# Designing a minibinder against a CGNR zinc finger protein

A lone tryptophan marks the site, in an arginine-rich loop that leads into a helix near the C-terminus. The target is a zinc finger CGNR domain-containing protein from Actinomycetes, or possibly one domain of it.

Target sequence: MLPDEVVPVRLMATVWADTSGLHDDLRTREDLDAWLDDVGVERGSRQSSAAELALARRLRDAVRRLAAQVTADDRQSPTVDVDTALSDLNDLVTHLPVPQLTFADGKLRETSSRGASPVVTGLARVARESIALLGGPEATKLQACYAPGCVLYFMKTHPRREWCSVACGNRARAARHYEKIRSTR

The binder has 70 residues and three helices.

Starting sequence: DDEERYERYFKRFDRLIQRLEKKLSPKGRRAFRRMMHYFNMNDDDDDDFDFEEIFRMQLRALNQFMREYV

Here is the predicted structure of the unmutated complex.
Amino acid sequence: MLPDEVVPVRLMATVWADTSGLHDDLRTREDLDAWLDDVGVERGSRQSSAAELALARRLRDAVRRLAAQVTADDRQSPTVDVDTALSDLNDLVTHLPVPQLTFADGKLRETSSRGASPVVTGLARVARESIALLGGPEATKLQACYAPGCVLYFMKTHPRREWCSVACGNRARAARHYEKIRSTR
Amino acid sequence: DDEERYERYFKRFDRLIQRLEKKLSPKGRRAFRRMMHYFNMNDDDDDDFDFEEIFRMQLRALNQFMREYV
């Protein structure tokens, strides 16, 4: 969903809506593996664990909660509070490897801290990108999509962009057109 | 009646989008996404806005895109 958006926005878009209600694209370990492959996050060859799925879902819900804060979104938000969302986001980013300097065999060598799994490291990179988005200069471009029935966010990279997708834009245009027809009867 | 017309337009548009996304090469997908970005621009400040005309133009452009890239 939203393949042209930055990864934090695509993570939020794993919760989406249609006429049947809300959908969640991160329900199973297989769903997480497919999503990581789709966004180009390296995950290794093993299936994601249940703990890694839970972590991805916590990260998503944290980013969605903070996006609602930044955009002043008055649609339904995730149930996690802001303080929990901040803690979850900040804790996850600590799993990124950091450079280390070692002395072995008479030589100084750069290594990195022992990293988490490829999946956790990938999620930690998404967490870092989320911090940069939500707390950086691009945060003012993040917007809620108010097309009828939509729950998504998008980056308003052009002043005239009002919706997350063409489908949502067409729904909004139809609603305005229908309202105009009703008001002239 | 008008709601039924709008639902038919949405359904046709969404079907075309789904078919194109599945069939395109990486180069075709990039060209397709540039076209979708253009359609997603809001010119609704114009008082002469006609949803049906805009939607028909989008369908014509998608059908021409299909002939060229599929």

Nothing here is measured: all structures and effects on binding come from a structure prediction model. Each step makes one or more replacements in the running best, initially the starting design, which the model cannot place confidently on the target.

## The two ends of the site

Step 1, Tyr6His/His37Met/Asp44Glu, is predicted to boost binding greatly and becomes the running best. A defined complex appears. His6, in the binder's first helix, hydrogen-bonds to target Tyr178, while Met37, in the second, lies against target His158 and Arg161. Glu44, in a binder loop, makes no lasting contact. The first two plausibly anchor opposite ends of the site, although no replacement is tested alone.

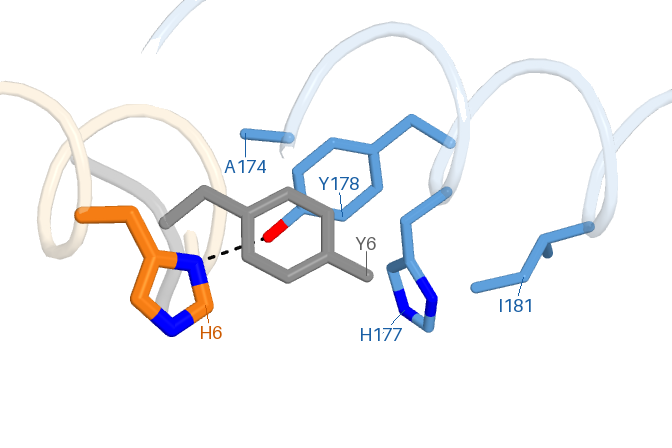
Tyr6His beside target Ala174, His177, Tyr178 and Ile181, with the old side chain gray, the new one orange and target residues blue. These views use one predicted model apiece and draw its polar contacts as dashes; the description keeps to bonds found in a majority of the models.

## The face around target Val166 and Asn170

In step 2, Phe13Ile/Asp14Ala/Phe55Trp comes out far behind in the prediction. In the running best, Phe13 rests on target Val166, Asp14 on Ala167, and third-helix Phe55 grazes Asn170. The variant has no reliable placement, so the loss cannot be traced to one residue.

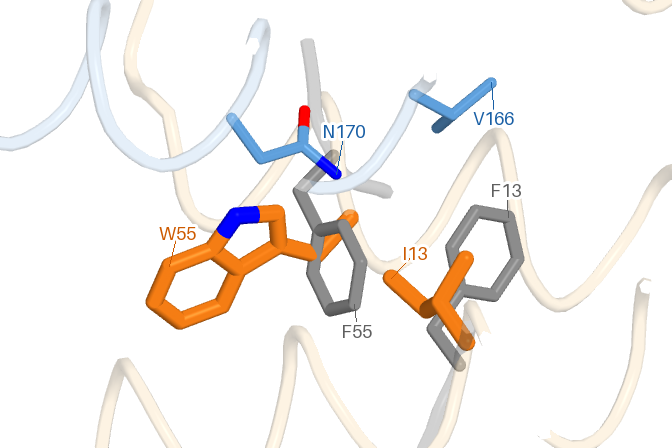
Phe13Ile and Phe55Trp near target Val166 and Asn170.

Step 3, Phe10Trp/Phe13Trp/Arg33Leu, sharply decreases predicted affinity, again leaving no defined complex. Phe10 ordinarily covers target Asn170, Arg171 and Ala174, and Arg33 forms a salt bridge with target Asp4. The larger rings may crowd the target helix, and leucine cannot pair with a charge.

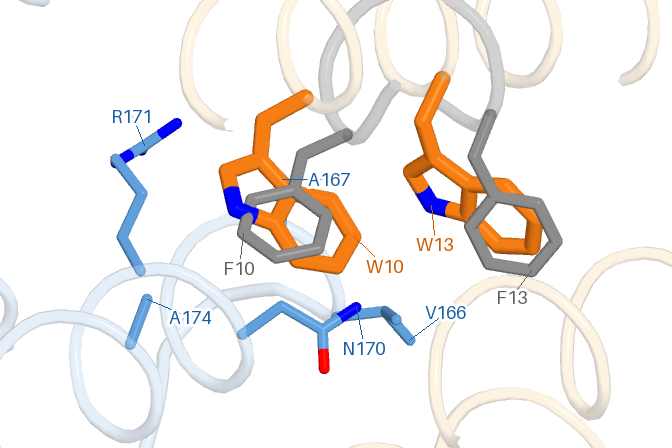
Phe10Trp and Phe13Trp against target Val166, Ala167, Asn170, Arg171 and Ala174.

With Phe13His/Asn42Leu/Phe55Tyr, step 4, the design is much less likely to bind, by the model, and its position is uncertain. Besides altering both phenylalanines, it removes Asn42, a binder loop residue that pairs backbones with target Arg160, lies against Glu162 and Trp163, and hydrogen-bonds to Arg176. A leucine side chain offers no hydrogen bond, which may contribute.

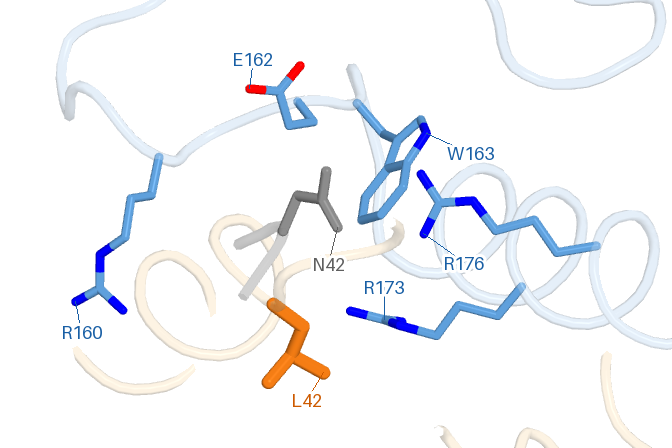
Asn42Leu, laid onto the earlier design's pose, among target Arg160, Glu162, Trp163, Arg173 and Arg176.

Step 5, Phe10Pro/Ile17Thr/Gln58Arg, is predicted to diminish binding severely. No dependable complex remains. Proline gives up the Phe10 ring and may distort the first helix, threonine puts a hydroxyl where Ile17 meets target Val166, and arginine displaces Gln58, a hydrogen-bond partner of target Asn170. Any of these could be responsible.

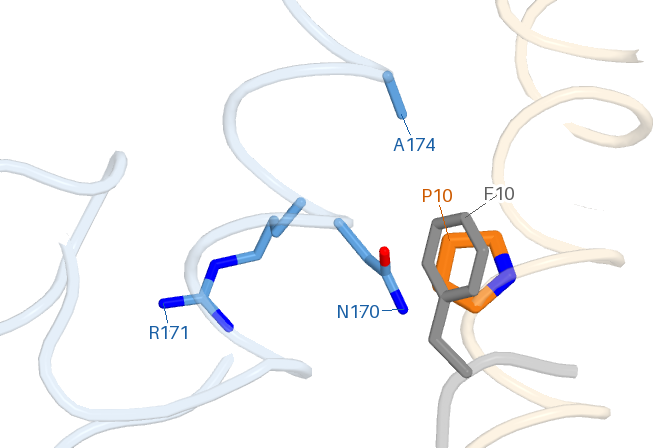
Phe10Pro facing target Asn170, Arg171 and Ala174.

Step 6 makes the single replacement Phe13Tyr, and predicted affinity decreases steeply. One added hydroxyl is enough to unsettle the whole complex. Since Phe13 sits against target Val166, the likely difficulty is a polar group in a nonpolar contact.

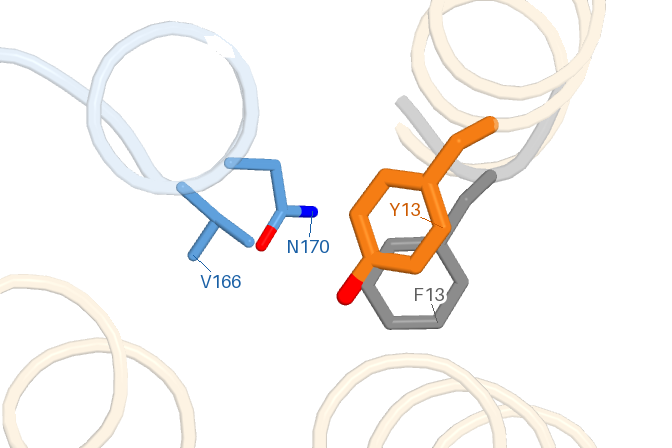
Phe13Tyr next to target Val166 and Asn170.

Asp14Asn, step 7, comes out far behind in the prediction, with no trustworthy placement. Asp14 only leans on target Ala167, and asparagine has nearly the same shape, so the contacts do not explain this result.

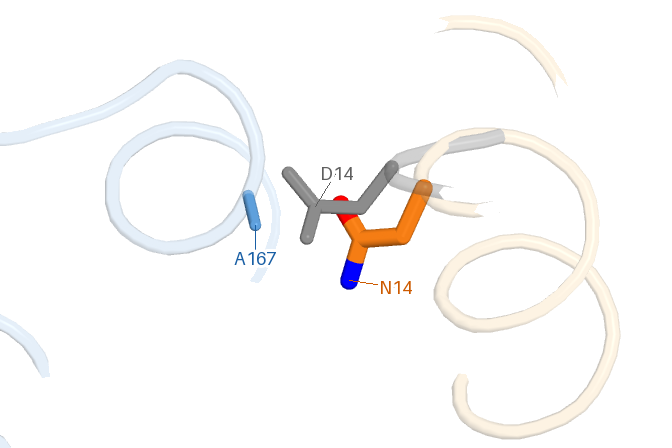
Asp14Asn beside target Ala167.

In step 8, Phe39Ile makes binding far less likely, by the model, which can no longer position the binder. Second-helix Phe39 touches target Val166 and hydrogen-bonds through its backbone to Arg173. Isoleucine is also hydrophobic, but its shorter, branched shape may not fill the ring's space. None of steps 2 to 8 is carried forward.

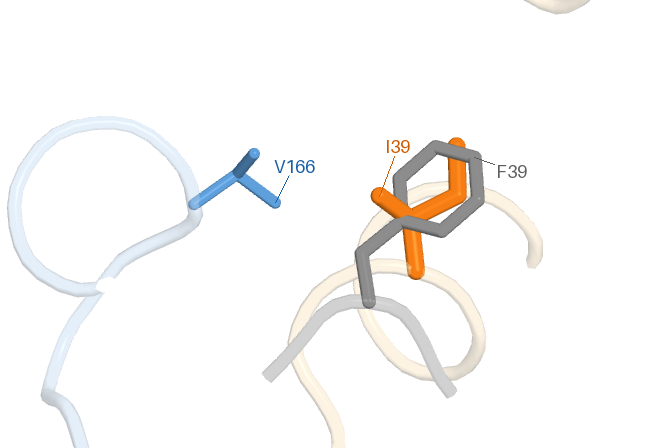
Phe39Ile near target Val166.

## The tryptophan loop and the target's N-terminus

Step 9, Asp2Glu/Met36Leu/Asn40Gln, increases predicted affinity and becomes the running best. Glu2 still only brushes target Tyr178, and Leu36 keeps methionine's contact with Val166. The visible change is at second-helix position 40. Asparagine pairs backbones with target Glu162 and hydrogen-bonds to the Val166 backbone; the longer glutamine keeps the pairing, trades the Val166 bond for bonds to the Trp163 and Cys164 backbone, and reaches Arg161. This fuller engagement may explain the gain, though it is not isolated.

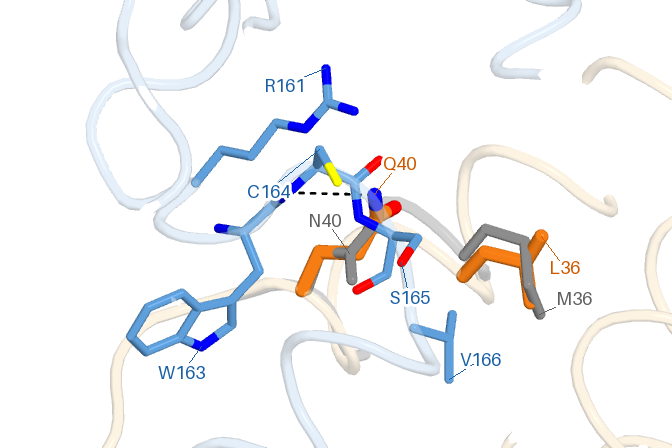
Asn40Gln and Met36Leu with target Arg161, Trp163, Cys164, Ser165 and Val166.

Step 10, Glu21Arg, is predicted to boost binding and is carried forward. Glu21, in the first helix, holds a negative charge close to target Asp4. Arginine forms a salt bridge there, lies against Pro3 and hydrogen-bonds to its backbone, apparently turning repulsion into attraction.

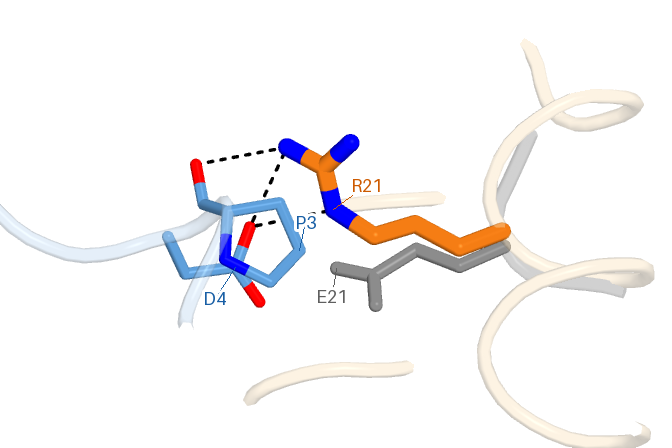
Glu21Arg beside target Pro3 and Asp4.

With Arg21Tyr in step 11, predicted affinity is essentially unchanged, and the running best keeps arginine. Tyrosine gives up the salt bridge but hydrogen-bonds to target Asp4 and spreads over Leu2 and Pro3. A positive charge thus seems optional: removing the repulsion and supplying a hydrogen-bond donor may suffice.

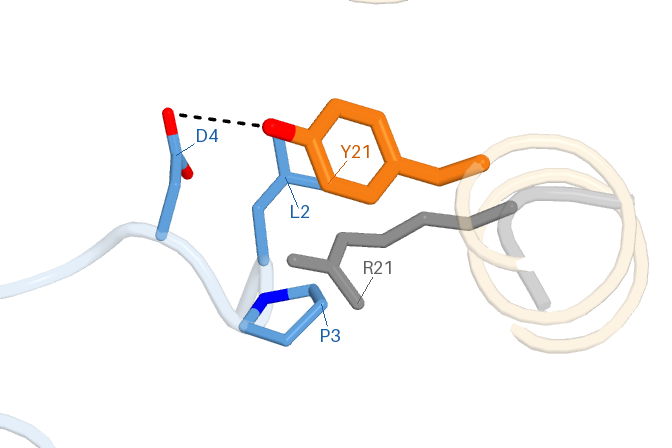
Arg21Tyr against target Leu2, Pro3 and Asp4.

## Along the target helix and its adjoining loop

Step 12, Glu3Ile/Phe13Ile/Phe51Leu, comes out ahead in the prediction and becomes the running best. Ile3 keeps the contact with target Tyr178 but loses a salt bridge to Arg182. Ile13 only skims target Val166 and Asn170, while third-helix Leu51 occupies phenylalanine's patch on Arg173, Ala174 and His177. Binder Glu2 and Gln40 gain hydrogen bonds to target His177 and Arg161, respectively. The source of the gain is unclear, but Phe13Ile, also part of step 2, is evidently tolerated in this setting.

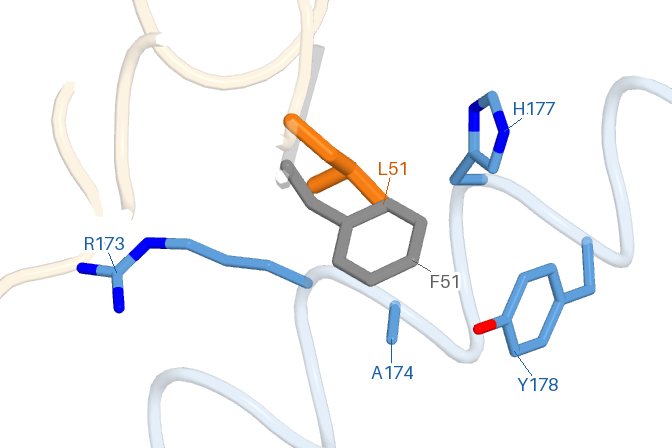
Phe51Leu against target Arg173, Ala174, His177 and Tyr178.

Step 13, Met37Asn/Asp46Leu/Ile54Glu, is predicted to diminish binding and is dropped. Asn37 lets go of target His158 and Arg161, Leu46 loses the binder loop's salt bridge to Arg173, and Glu54 scarcely reaches that arginine, on which Ile54 rests. Binder Asp43 takes over the salt bridge, so the lost nonpolar contacts may matter more.

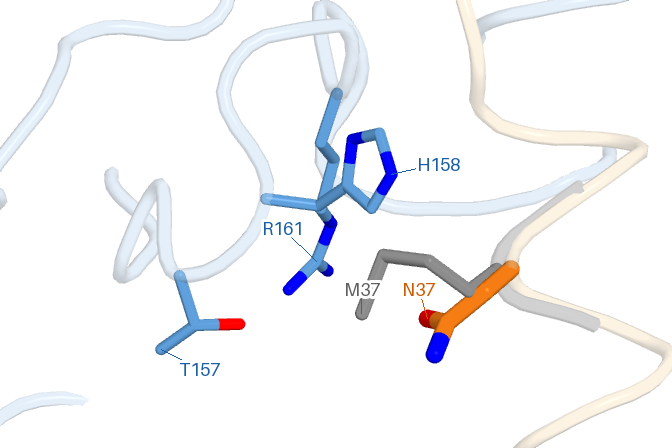
Met37Asn near target Thr157, His158 and Arg161.

Step 14 returns to Asp14Asn, which now leaves the prediction about level and is not retained. Asp14 has only a marginal contact with target Ala167 by this stage, and asparagine has no stable one. The contrast with step 7 suggests that the earlier design was fragile, rather than that the target needs this aspartate.

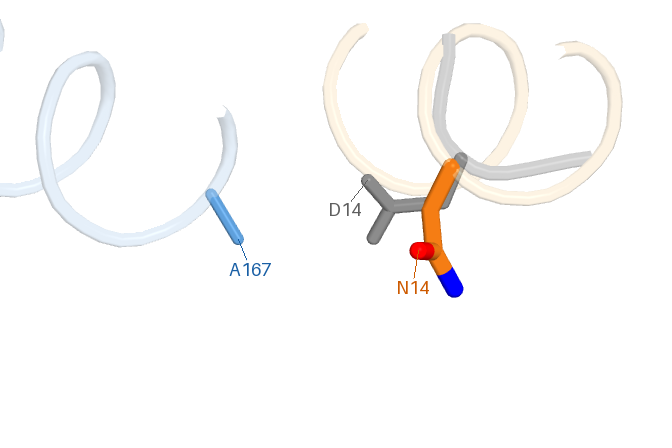
Asp14Asn in the later design, near target Ala167.

In step 15, Leu36Tyr/Leu51Phe/Phe55Val decreases predicted affinity, so the running best stands. Tyr36 adds contact with target Ser165 and a hydrogen bond to the Val166 backbone, and Phe51 covers the same patch as leucine. However, Val55 falls short of target Asn170, and binder Gln40 and Asn42 lose their bonds to target Arg161 and Arg176. These losses may outweigh the additions.

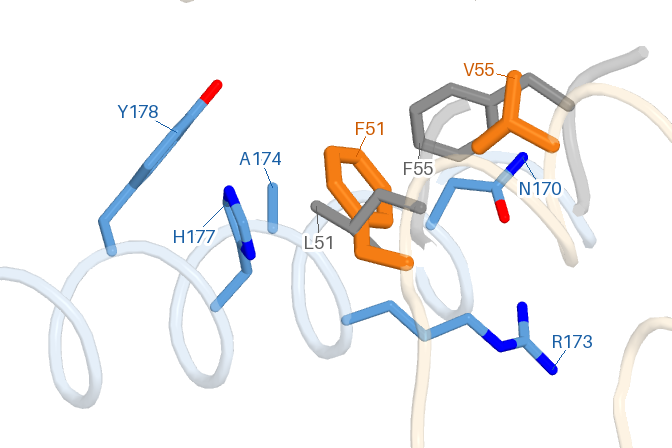
Leu51Phe and Phe55Val along target Asn170, Arg173, Ala174, His177 and Tyr178.

Step 16, Ile13Asn/Met37Glu/Met41Tyr, is less likely to bind, by the model, and is set aside. Asn13 loses touch with the target. Glu37 exchanges methionine's packing for a hydrogen bond to target Thr157 and a salt bridge with Arg161, while Tyr41, in the binder loop, extends its predecessor's contact with target His158 and Arg160 to Arg161. The new polar bonds, probably exposed to water, may not repay the loss of two hydrophobic side chains.

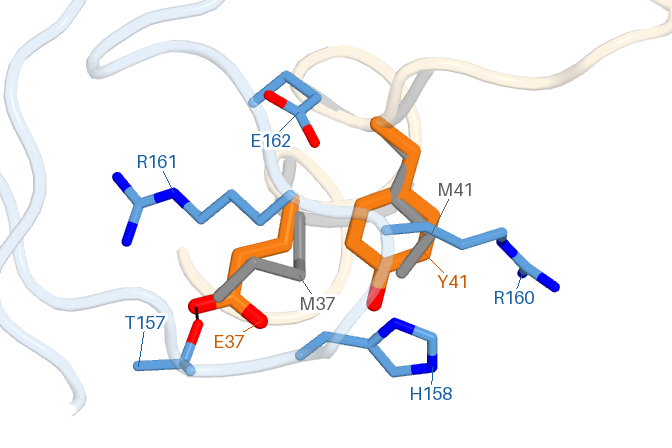
Met41Tyr and Met37Glu beside target Thr157, His158, Arg160, Arg161 and Glu162.

## The complete interface

The best design is that of step 12, which combines the replacements of steps 1, 9, 10 and 12. It comes out far ahead of the start in the prediction, with a confidently modelled interface.

Final sequence: DEIERHERYFKRIDRLIQRLRKKLSPKGRRAFRRMLMYFQMNDEDDDDFDLEEIFRMQLRALNQFMREYV

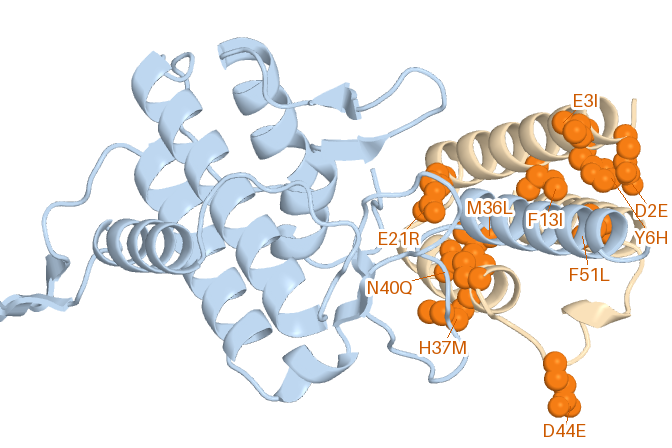
The final complex, with the target pale blue, the binder pale orange and side chains that differ from the start as orange spheres.

The predictions favor a nonpolar surround for target Val166, supplied by binder Ile17, Leu36 and Phe39, with a hydrophobic residue at position 13. Further along the target helix, binder Phe10, Phe55 and the hydrogen-bonding Gln58 meet Asn170. Binder Leu51 and Ile54 rest on Arg173, Asp46 pairs with its charge, and Ile3 and His6 hold Tyr178.

At the target loop, the model prefers binder Met37 and Met41 lying against the histidine and arginines, with the amide residues Gln40 and Asn42 providing hydrogen bonds. Facing target Asp4, it favors arginine or tyrosine at binder position 21, with Arg33 nearby.

The predictions argue against an acid at binder position 21, tyrosine at 13 and isoleucine at 39, the last two tested only in an early, seemingly fragile design. Evidence from combined replacements also discourages polar residues at 13 and 37, proline or tryptophan at 10, leucine at 42 and a small side chain at 55.